The binder covers a broad surface of the ribonuclease P protein component from Marispirochaeta, spanning parts of its helices, the face of a sheet and neighbouring loops. Nonpolar side chains lie exposed there among many arginines and lysines. The binder is a 64-residue minibinder with two helices joined by a long, acidic loop.

Target sequence: MRKSPTSLSRDERLRRRGDITSLFAAGKSVSGGALRLVYRSNGSDTSRLLVTLRRKFGTAVERNRARRLVKEAYRIQKSNIRSGYDIGFVVYQKSMSYTETAEAMLSLLKRAGLYEN

Starting binder sequence: QDESSTAAGKVQMLLDFIAAMGQIYGAEKNGKIDDPDFDYDYEDKELPEIPELFKDDLLKFLNN

A model of the two together, with the target as the first chain:
């Protein structure tokens, strides 16, 4: 699979149970209703992303679309996002456009102090 | 503002943690941890109760 310059590498994905547990147990969070951002300093040079959904979010099609939109919005903006954080987005609202997703994400990142520029 | 310090915020973090663990359980069980497109909805599966599947992780979360 060919990756674009903004694609997420294996090292940029948060996927270990213990690391995810630490994020939710010790992380800070901000919410805008449609999304929740959970974040925690990780002591490395690389930020790692988790995208998850609230329980009972919807159909497989709706879940896959929601994850793709958040991952894409993150991927496009990641050069402006601070390094060294474990970052989780929890999606609450289905049927958002790409633009709505990106705006919600940007607002949360700014409120958390994770957006640079 | 950090919402995790309120009782309501702690409950929401617990609910979101449980959802994340269900997703990760599915990816682990199916060898798909490294597949960014893998989808798993443990609520639609005939599996044991989700807290039993990640009891140690839940205890770590609650004892933090």
């Amino acid at each position: 699979m060919r990756k674009s310059p903004t694609s997420l590498s294996r090292d940029e994905r948060l996927r270990r149970r213990g690391d995810i547990t630490s994020l939710f147990a010790a992380g800070k969070s901000v919410s805008g209703g449609a999304l929740r951002l959970v974040y925690r300093s990780n002591g490395s040079d690389t930020s790692r992303l988790l995208v998850t959904l609230r329980r009972k979010f919807g159909t497989a099609v709706e879940r896959n679309r929601a994850r793709r939109l958040v991952k894409e919005a993150y991927r496009i903006q990641k050069s402006n996002i601070r390094s060294g954080y474990d970052i989780g987005f929890v999606v609450y609202q289905k049927s958002m456009s790409y633009t709505e997703t990106a705006e919600a994400m940007l607002s949360l990142l700014k409120r958390a102090g994770l957006y640079e520029n | 503002q950090d919402e995790s310090s309120t009782a309501a915020g702690k409950v929401q973090m617990l609910l979101d943690f449980i959802a994340a663990m269900g997703q990760i359980y599915g990816a682990e069980k199916n060898g798909k941890i490294d597949d960014p497109d893998f989808d798993y909805d443990y609520e639609d599966k005939e599996l044991p109760e989700i807290p039993e599947l990640f009891k140690d992780d839940l205890l770590k979360f609650l004892n933090n």

None of these binders has been made or tested, so every structure and binding effect is a prediction. Each mutant is compared with the working design, the best sequence up to that point. Residues belong to the binder unless assigned to the target.

## Mutant 1: D2P and F61H

D2, near the amino terminus, lies against target K28 and hydrogen-bonds to the backbone of target S29. F61, in helix 2, rests on target F24 and A25. Predicted binding after D2P and F61H is on par with that of the starting design, which is retained.

H61 only grazes target A25, while P2 makes a backbone hydrogen bond to target R36. New contacts from Q1 may help offset the losses.

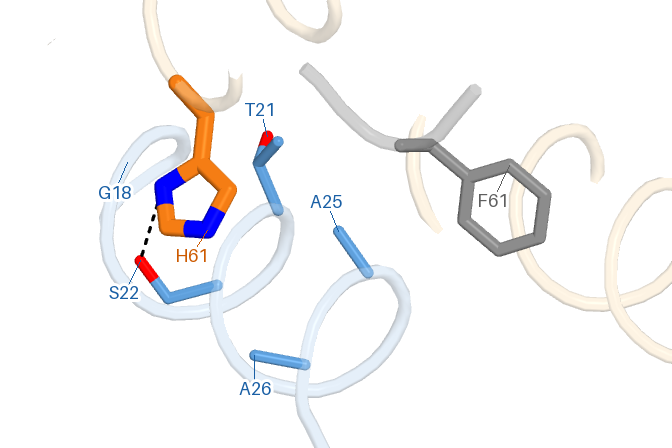
F61H near target T21, S22 and A25, with the old binder overlaid on the new pose, the old side chain gray, the new one orange and target residues blue. Each close-up shows one of several predicted models, with close polar atoms joined by dashes; the discussion ignores those that don't recur across predictions.

## Mutant 2: M21Y and F54D

M21, in helix 1, touches target I20, and F54, in helix 2, brushes target R17. Together, M21Y and F54D are predicted to be binding-neutral, and neither is kept.

Y21 hydrogen-bonds to target R17, but D54 finds no lasting partner and D57 loses its salt bridge to that arginine. These changes may cancel.

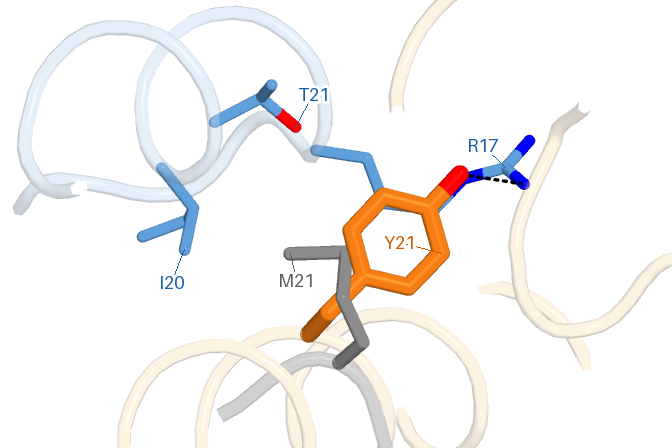
M21Y with target R17, I20 and T21.

## Mutant 3: F17A, M21F and L53Y

In helix 1, F17 lies against target T21 and F24, and M21 against target I20. The backbone of L53, in helix 2, hydrogen-bonds to target R17. With F17A, M21F and L53Y, computed binding comes out weaker than for the working design, which stands.

F21 touches target I20 and T21, and Y53 adds packing against target R17. A17 still meets target F24 but no longer reaches T21, so losing the ring at position 17 is a plausible cost.

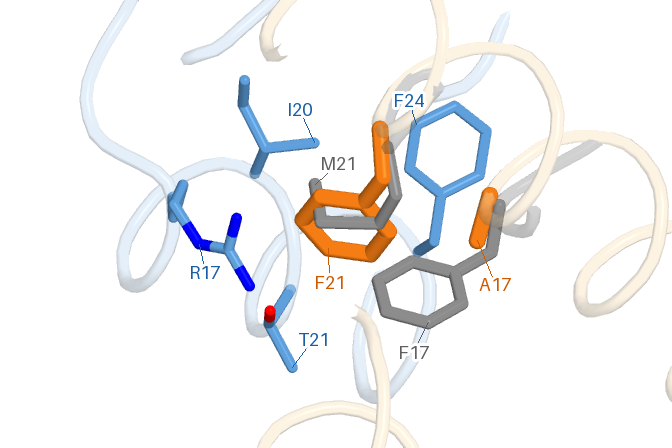
M21F and F17A with target R17, I20, T21 and F24.

## Mutant 4: Q12E, Y42F and F54Y

Q12, in helix 1, touches target R36 and hydrogen-bonds to target Y92. Loop residue Y42 hydrogen-bonds to target R55, and F54 skims target R17. Predicted binding after Q12E, Y42F and F54Y is far better, and this mutant becomes the working design.

E12 forms a salt bridge with target R36, F42 lies against target R55 and bonds to it through the backbone, and Y54 settles on target R17. Arginine can pair with a carboxylate or lie flat against a ring, so any of the three could contribute.

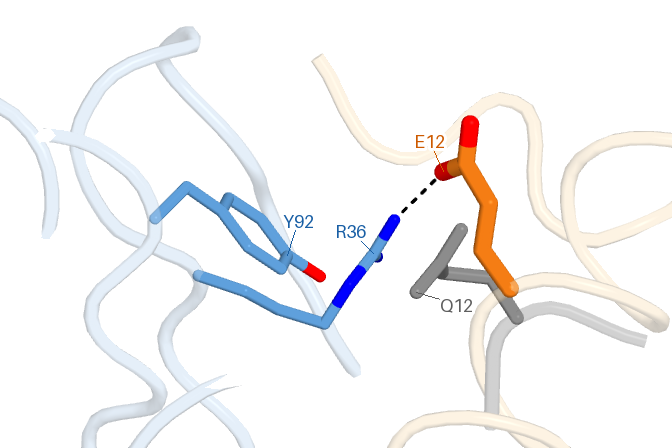
Q12E with target R36 and Y92.

## Mutant 5: E3D and M21L

E3, in the amino-terminal tail, has no stable target contact in the working design, while M21 touches target R17 and I20. The pair E3D and M21L is predicted to help binding, and both are carried forward.

D3 pairs backbone to backbone with target S29, hydrogen-bonds to that serine and forms a salt bridge with target R36. L21 hardly meets the target. The shorter acid may hold the tail more neatly against the target strand, although its effect is not isolated.

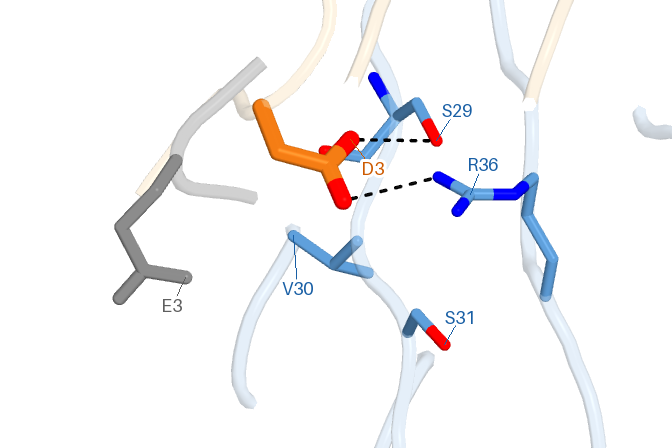
E3D with target S29, V30, S31 and R36.

## Mutant 6: E43K and P51L

Loop residue E43 only grazes target R55, and P51, in helix 2, has no lasting target contact. With E43K and P51L, modelled binding comes out stronger, and both join the working design.

K43 and L51 engage the target no more than their predecessors did, so their contacts do not explain the gain. Elsewhere, D37 acquires a salt bridge with target R13. Replacing proline may steady helix 2, but that is conjecture.

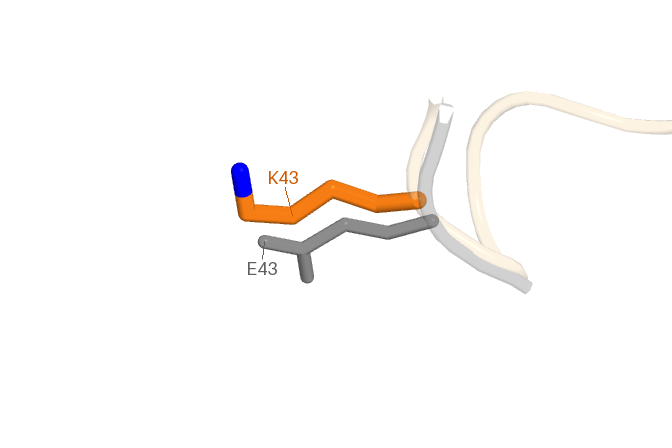
E43K, with no target residue close enough to be drawn.

## Mutant 7: A20G and P36G

A20, in helix 1, sits against target F24, and loop residue P36 against target R13 and R15. Predicted binding after A20G and P36G is far worse than that of the working design, and both are discarded.

G20 merely brushes target T52, and G36 target R15. Glycine removes packing surface and frees the backbone, so the helix, the loop or both probably become less well seated.

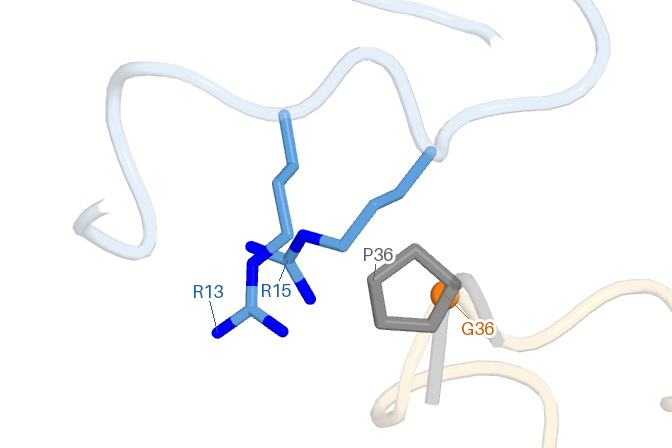
P36G with target R13 and R15.

## Mutant 8: D37N and D39S

In the long loop, D37 forms salt bridges with target R13 and K71, and D39 with target R63 and R67. Together, D37N and D39S are computed to be binding-neutral, so the aspartates stay.

N37 makes only glancing contact, but S39 hydrogen-bonds to target R63 and N64, and D34 gains salt bridges with target R10 and R15. The loop appears able to trade one set of polar partners for another.

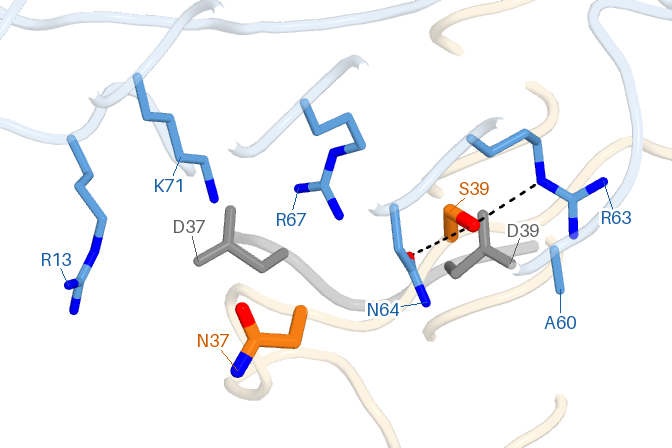
D39S and D37N with target R13, R63, N64, R67 and K71.

## Mutant 9: M13Q and L21F

M13, in helix 1, nestles among target F24, S29, R36 and V38, while L21 just reaches target T21. With M13Q and L21F, predicted binding comes out weaker, and the working design is unchanged.

Q13 hydrogen-bonds to target S29, R36 and the F24 backbone, and F21 lies against target R17 and T21. However, position 13 gives up its packing against target F24 and V38, and D3 and E12 lose their salt bridges to target R36. The new hydrogen bonds probably do not repay those losses.

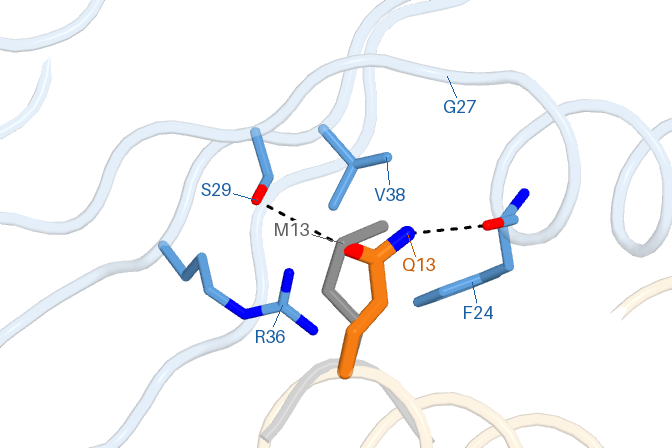
M13Q with target F24, S29, R36 and V38.

## Mutant 10: A20H and Q23S

A20 rests on target F24, and Q23, a helical turn away, lightly touches target V51, T52 and R67. Modelled binding after A20H and Q23S is far worse than that of the working design, and neither is kept.

The binder shifts on the target. H20 hydrogen-bonds to target T52, S23 grazes target R67, and I24 loses its hold on target R17 and I20. A likely reading is that histidine is too large for the space alanine occupies.

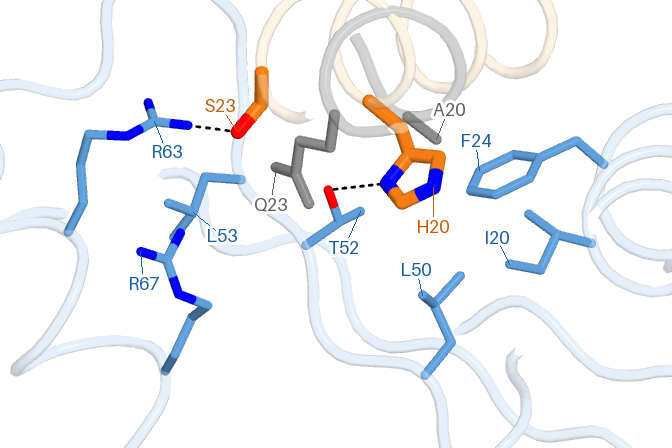
A20H and Q23S with target I20, F24, T52 and R67.

## Mutant 11: D34L and D39E

Loop residue D34 skims target R15, while D39 pairs with target R63 and R67. The combination of D34L and D39E is predicted to hinder binding and is dropped.

L34 lies against target R15, and E39 keeps target R63 but loses R67. Since the mutant with S39 tolerates losing that salt bridge, the cost may instead come from glutamate's extra length or from removing D34, which can supply alternative charge pairs.

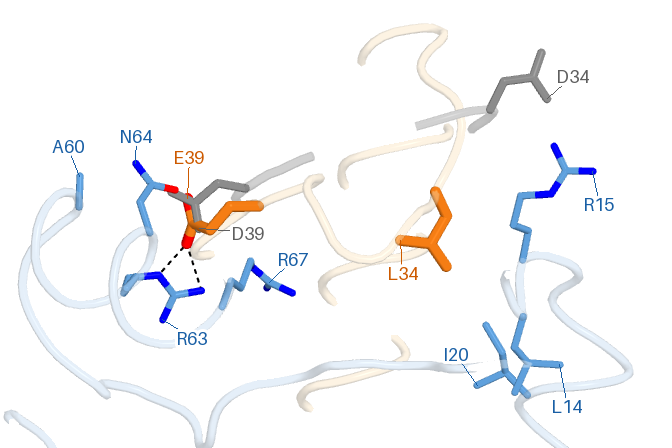
D39E and D34L with target R15, R63 and R67.

## Mutant 12: E12Q and I33E

E12 forms a salt bridge with target R36, and loop residue I33 brushes target R15. With E12Q and I33E, computed binding comes out about equal to that of the working design, which is retained.

Q12 still touches target R36, and E33 remains marginal. This suggests that the charge at position 12 is not the main source of the gain in mutant 4.

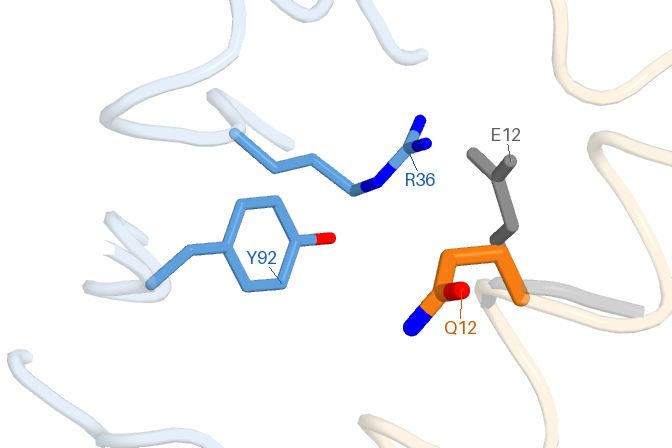
E12Q with target R36 and Y92.

## Mutant 13: F17A, A20P and L21Y

In helix 1, F17 covers target T21 and F24, A20 meets target F24, and L21 grazes target T21. Predicted binding after F17A, A20P and L21Y is far worse, and the working design stands.

The mutant cannot be placed reliably on the target, so its contacts are unknown. Proline lacks the backbone hydrogen-bond donor that a helix needs, and it may distort helix 1 just where F17A removes packing.

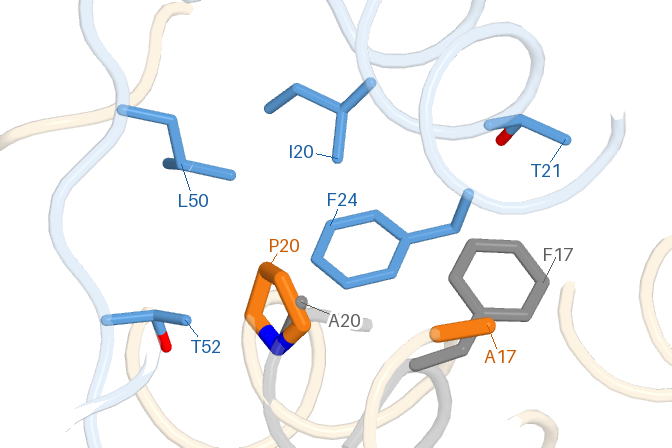
A20P and F17A with target I20, T21, F24 and T52.

## Mutant 14: D35R and N64L

Loop residue D35 has no stable target partner, and the terminal N64 touches target A25. Together, D35R and N64L are expected to be binding-neutral, and they are not adopted.

R35 just reaches target R15, and L64 makes no lasting contact. Both positions seem peripheral, which would explain why even a charge reversal is tolerated.

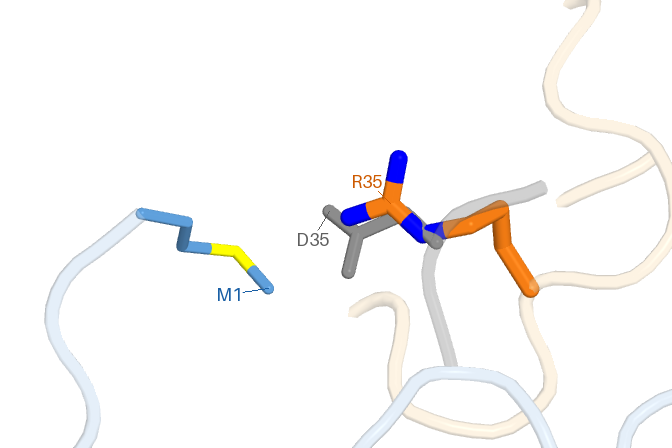
D35R with target M1.

## Mutant 15: A19E and L21I

A19, in helix 1, lies against target R55, and L21 lightly touches target T21. With A19E and L21I, predicted binding comes out weaker than for the working design, so neither is kept.

E19 trades packing against target R55 for a salt bridge with target R63, I21 has no steady partner, and D37 loses its bridge to target R13. The lost contacts may outweigh the new one, and beta-branched isoleucine may also suit the helix less well than leucine.

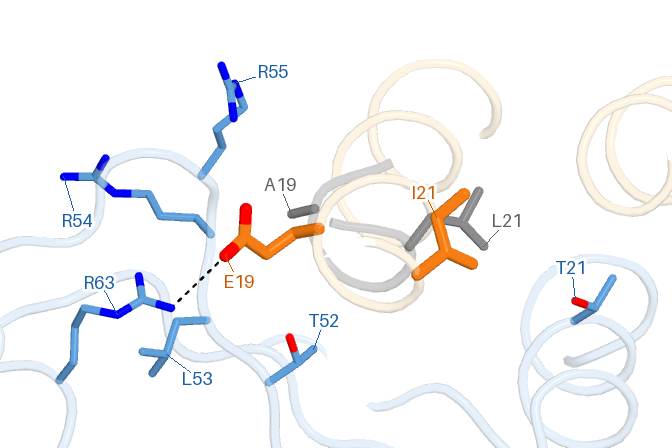
A19E and L21I with target T21, R55 and R63.

## Mutant 16: D35S and F42Y

In the loop, D35 lacks a lasting target contact, and F42 rests on target R55. Computed binding after D35S and F42Y is on par with that of the working design, which is kept.

S35 brushes target R15, while Y42 lies against target R55 and makes a backbone hydrogen bond to it. Either ring seems to serve. With reversals at positions 12 and 42 both tolerated, F54Y becomes the likeliest source of the gain in mutant 4, although no mutant tests it alone.

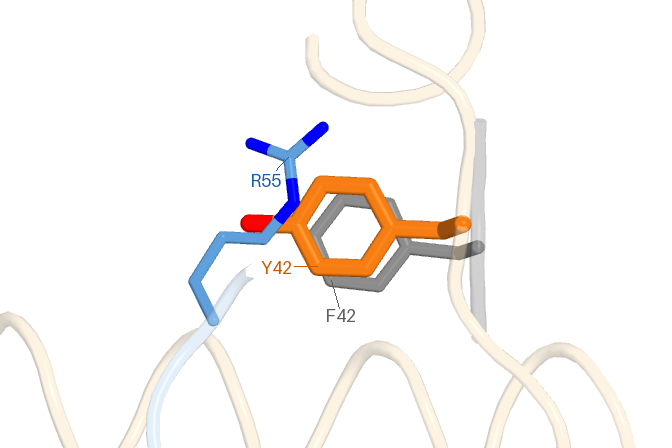
F42Y with target R55.

## The resulting design

The best design overall is mutant 6, which carries E3D, Q12E, M21L, Y42F, E43K, P51L and F54Y. It is predicted to bind far better than the starting design, and its interface is modelled with confidence.

Final binder sequence: QDDSSTAAGKVEMLLDFIAALGQIYGAEKNGKIDDPDFDYDFKDKELPEILELYKDDLLKFLNN

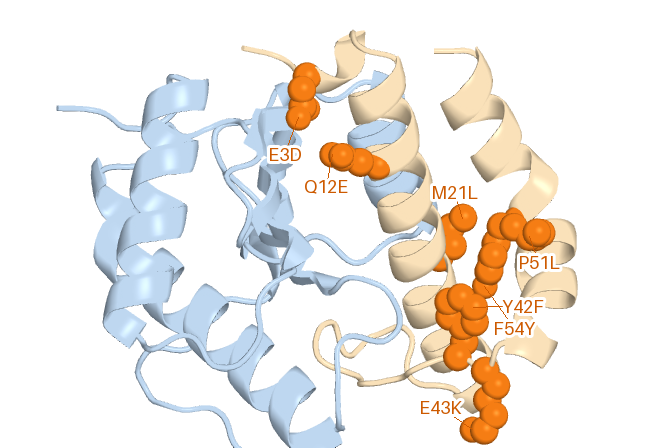
The whole final complex, with the target pale blue, the binder pale orange and the side chains that differ from the start as orange spheres.

Because the mutations come in groups, preferences at single positions are inferences. The predictions favor a nonpolar face on helix 1 around target F24, with methionine at 13, an aromatic ring at 17 and alanine at 20. Around this core they favor rings against arginines, with Y54 on target R17 and phenylalanine or tyrosine at 42 on target R55. Short acids supply charge pairs: D3 and D16 with target R36, and D37 and D39 along the loop, where neutral polar residues can also serve. L21, K43 and L51 accompany predicted gains without a clear interface role.

The predictions weigh most heavily against mutants with glycine, histidine or proline at 20, one of which also removes P36. They also disfavor combinations that put a polar residue at 13, alanine at 17, glutamate at 19, or leucine at 34 with glutamate at 39. Even on this basic surface, they favor preserving close nonpolar packing over exchanging it for a new hydrogen bond or salt bridge.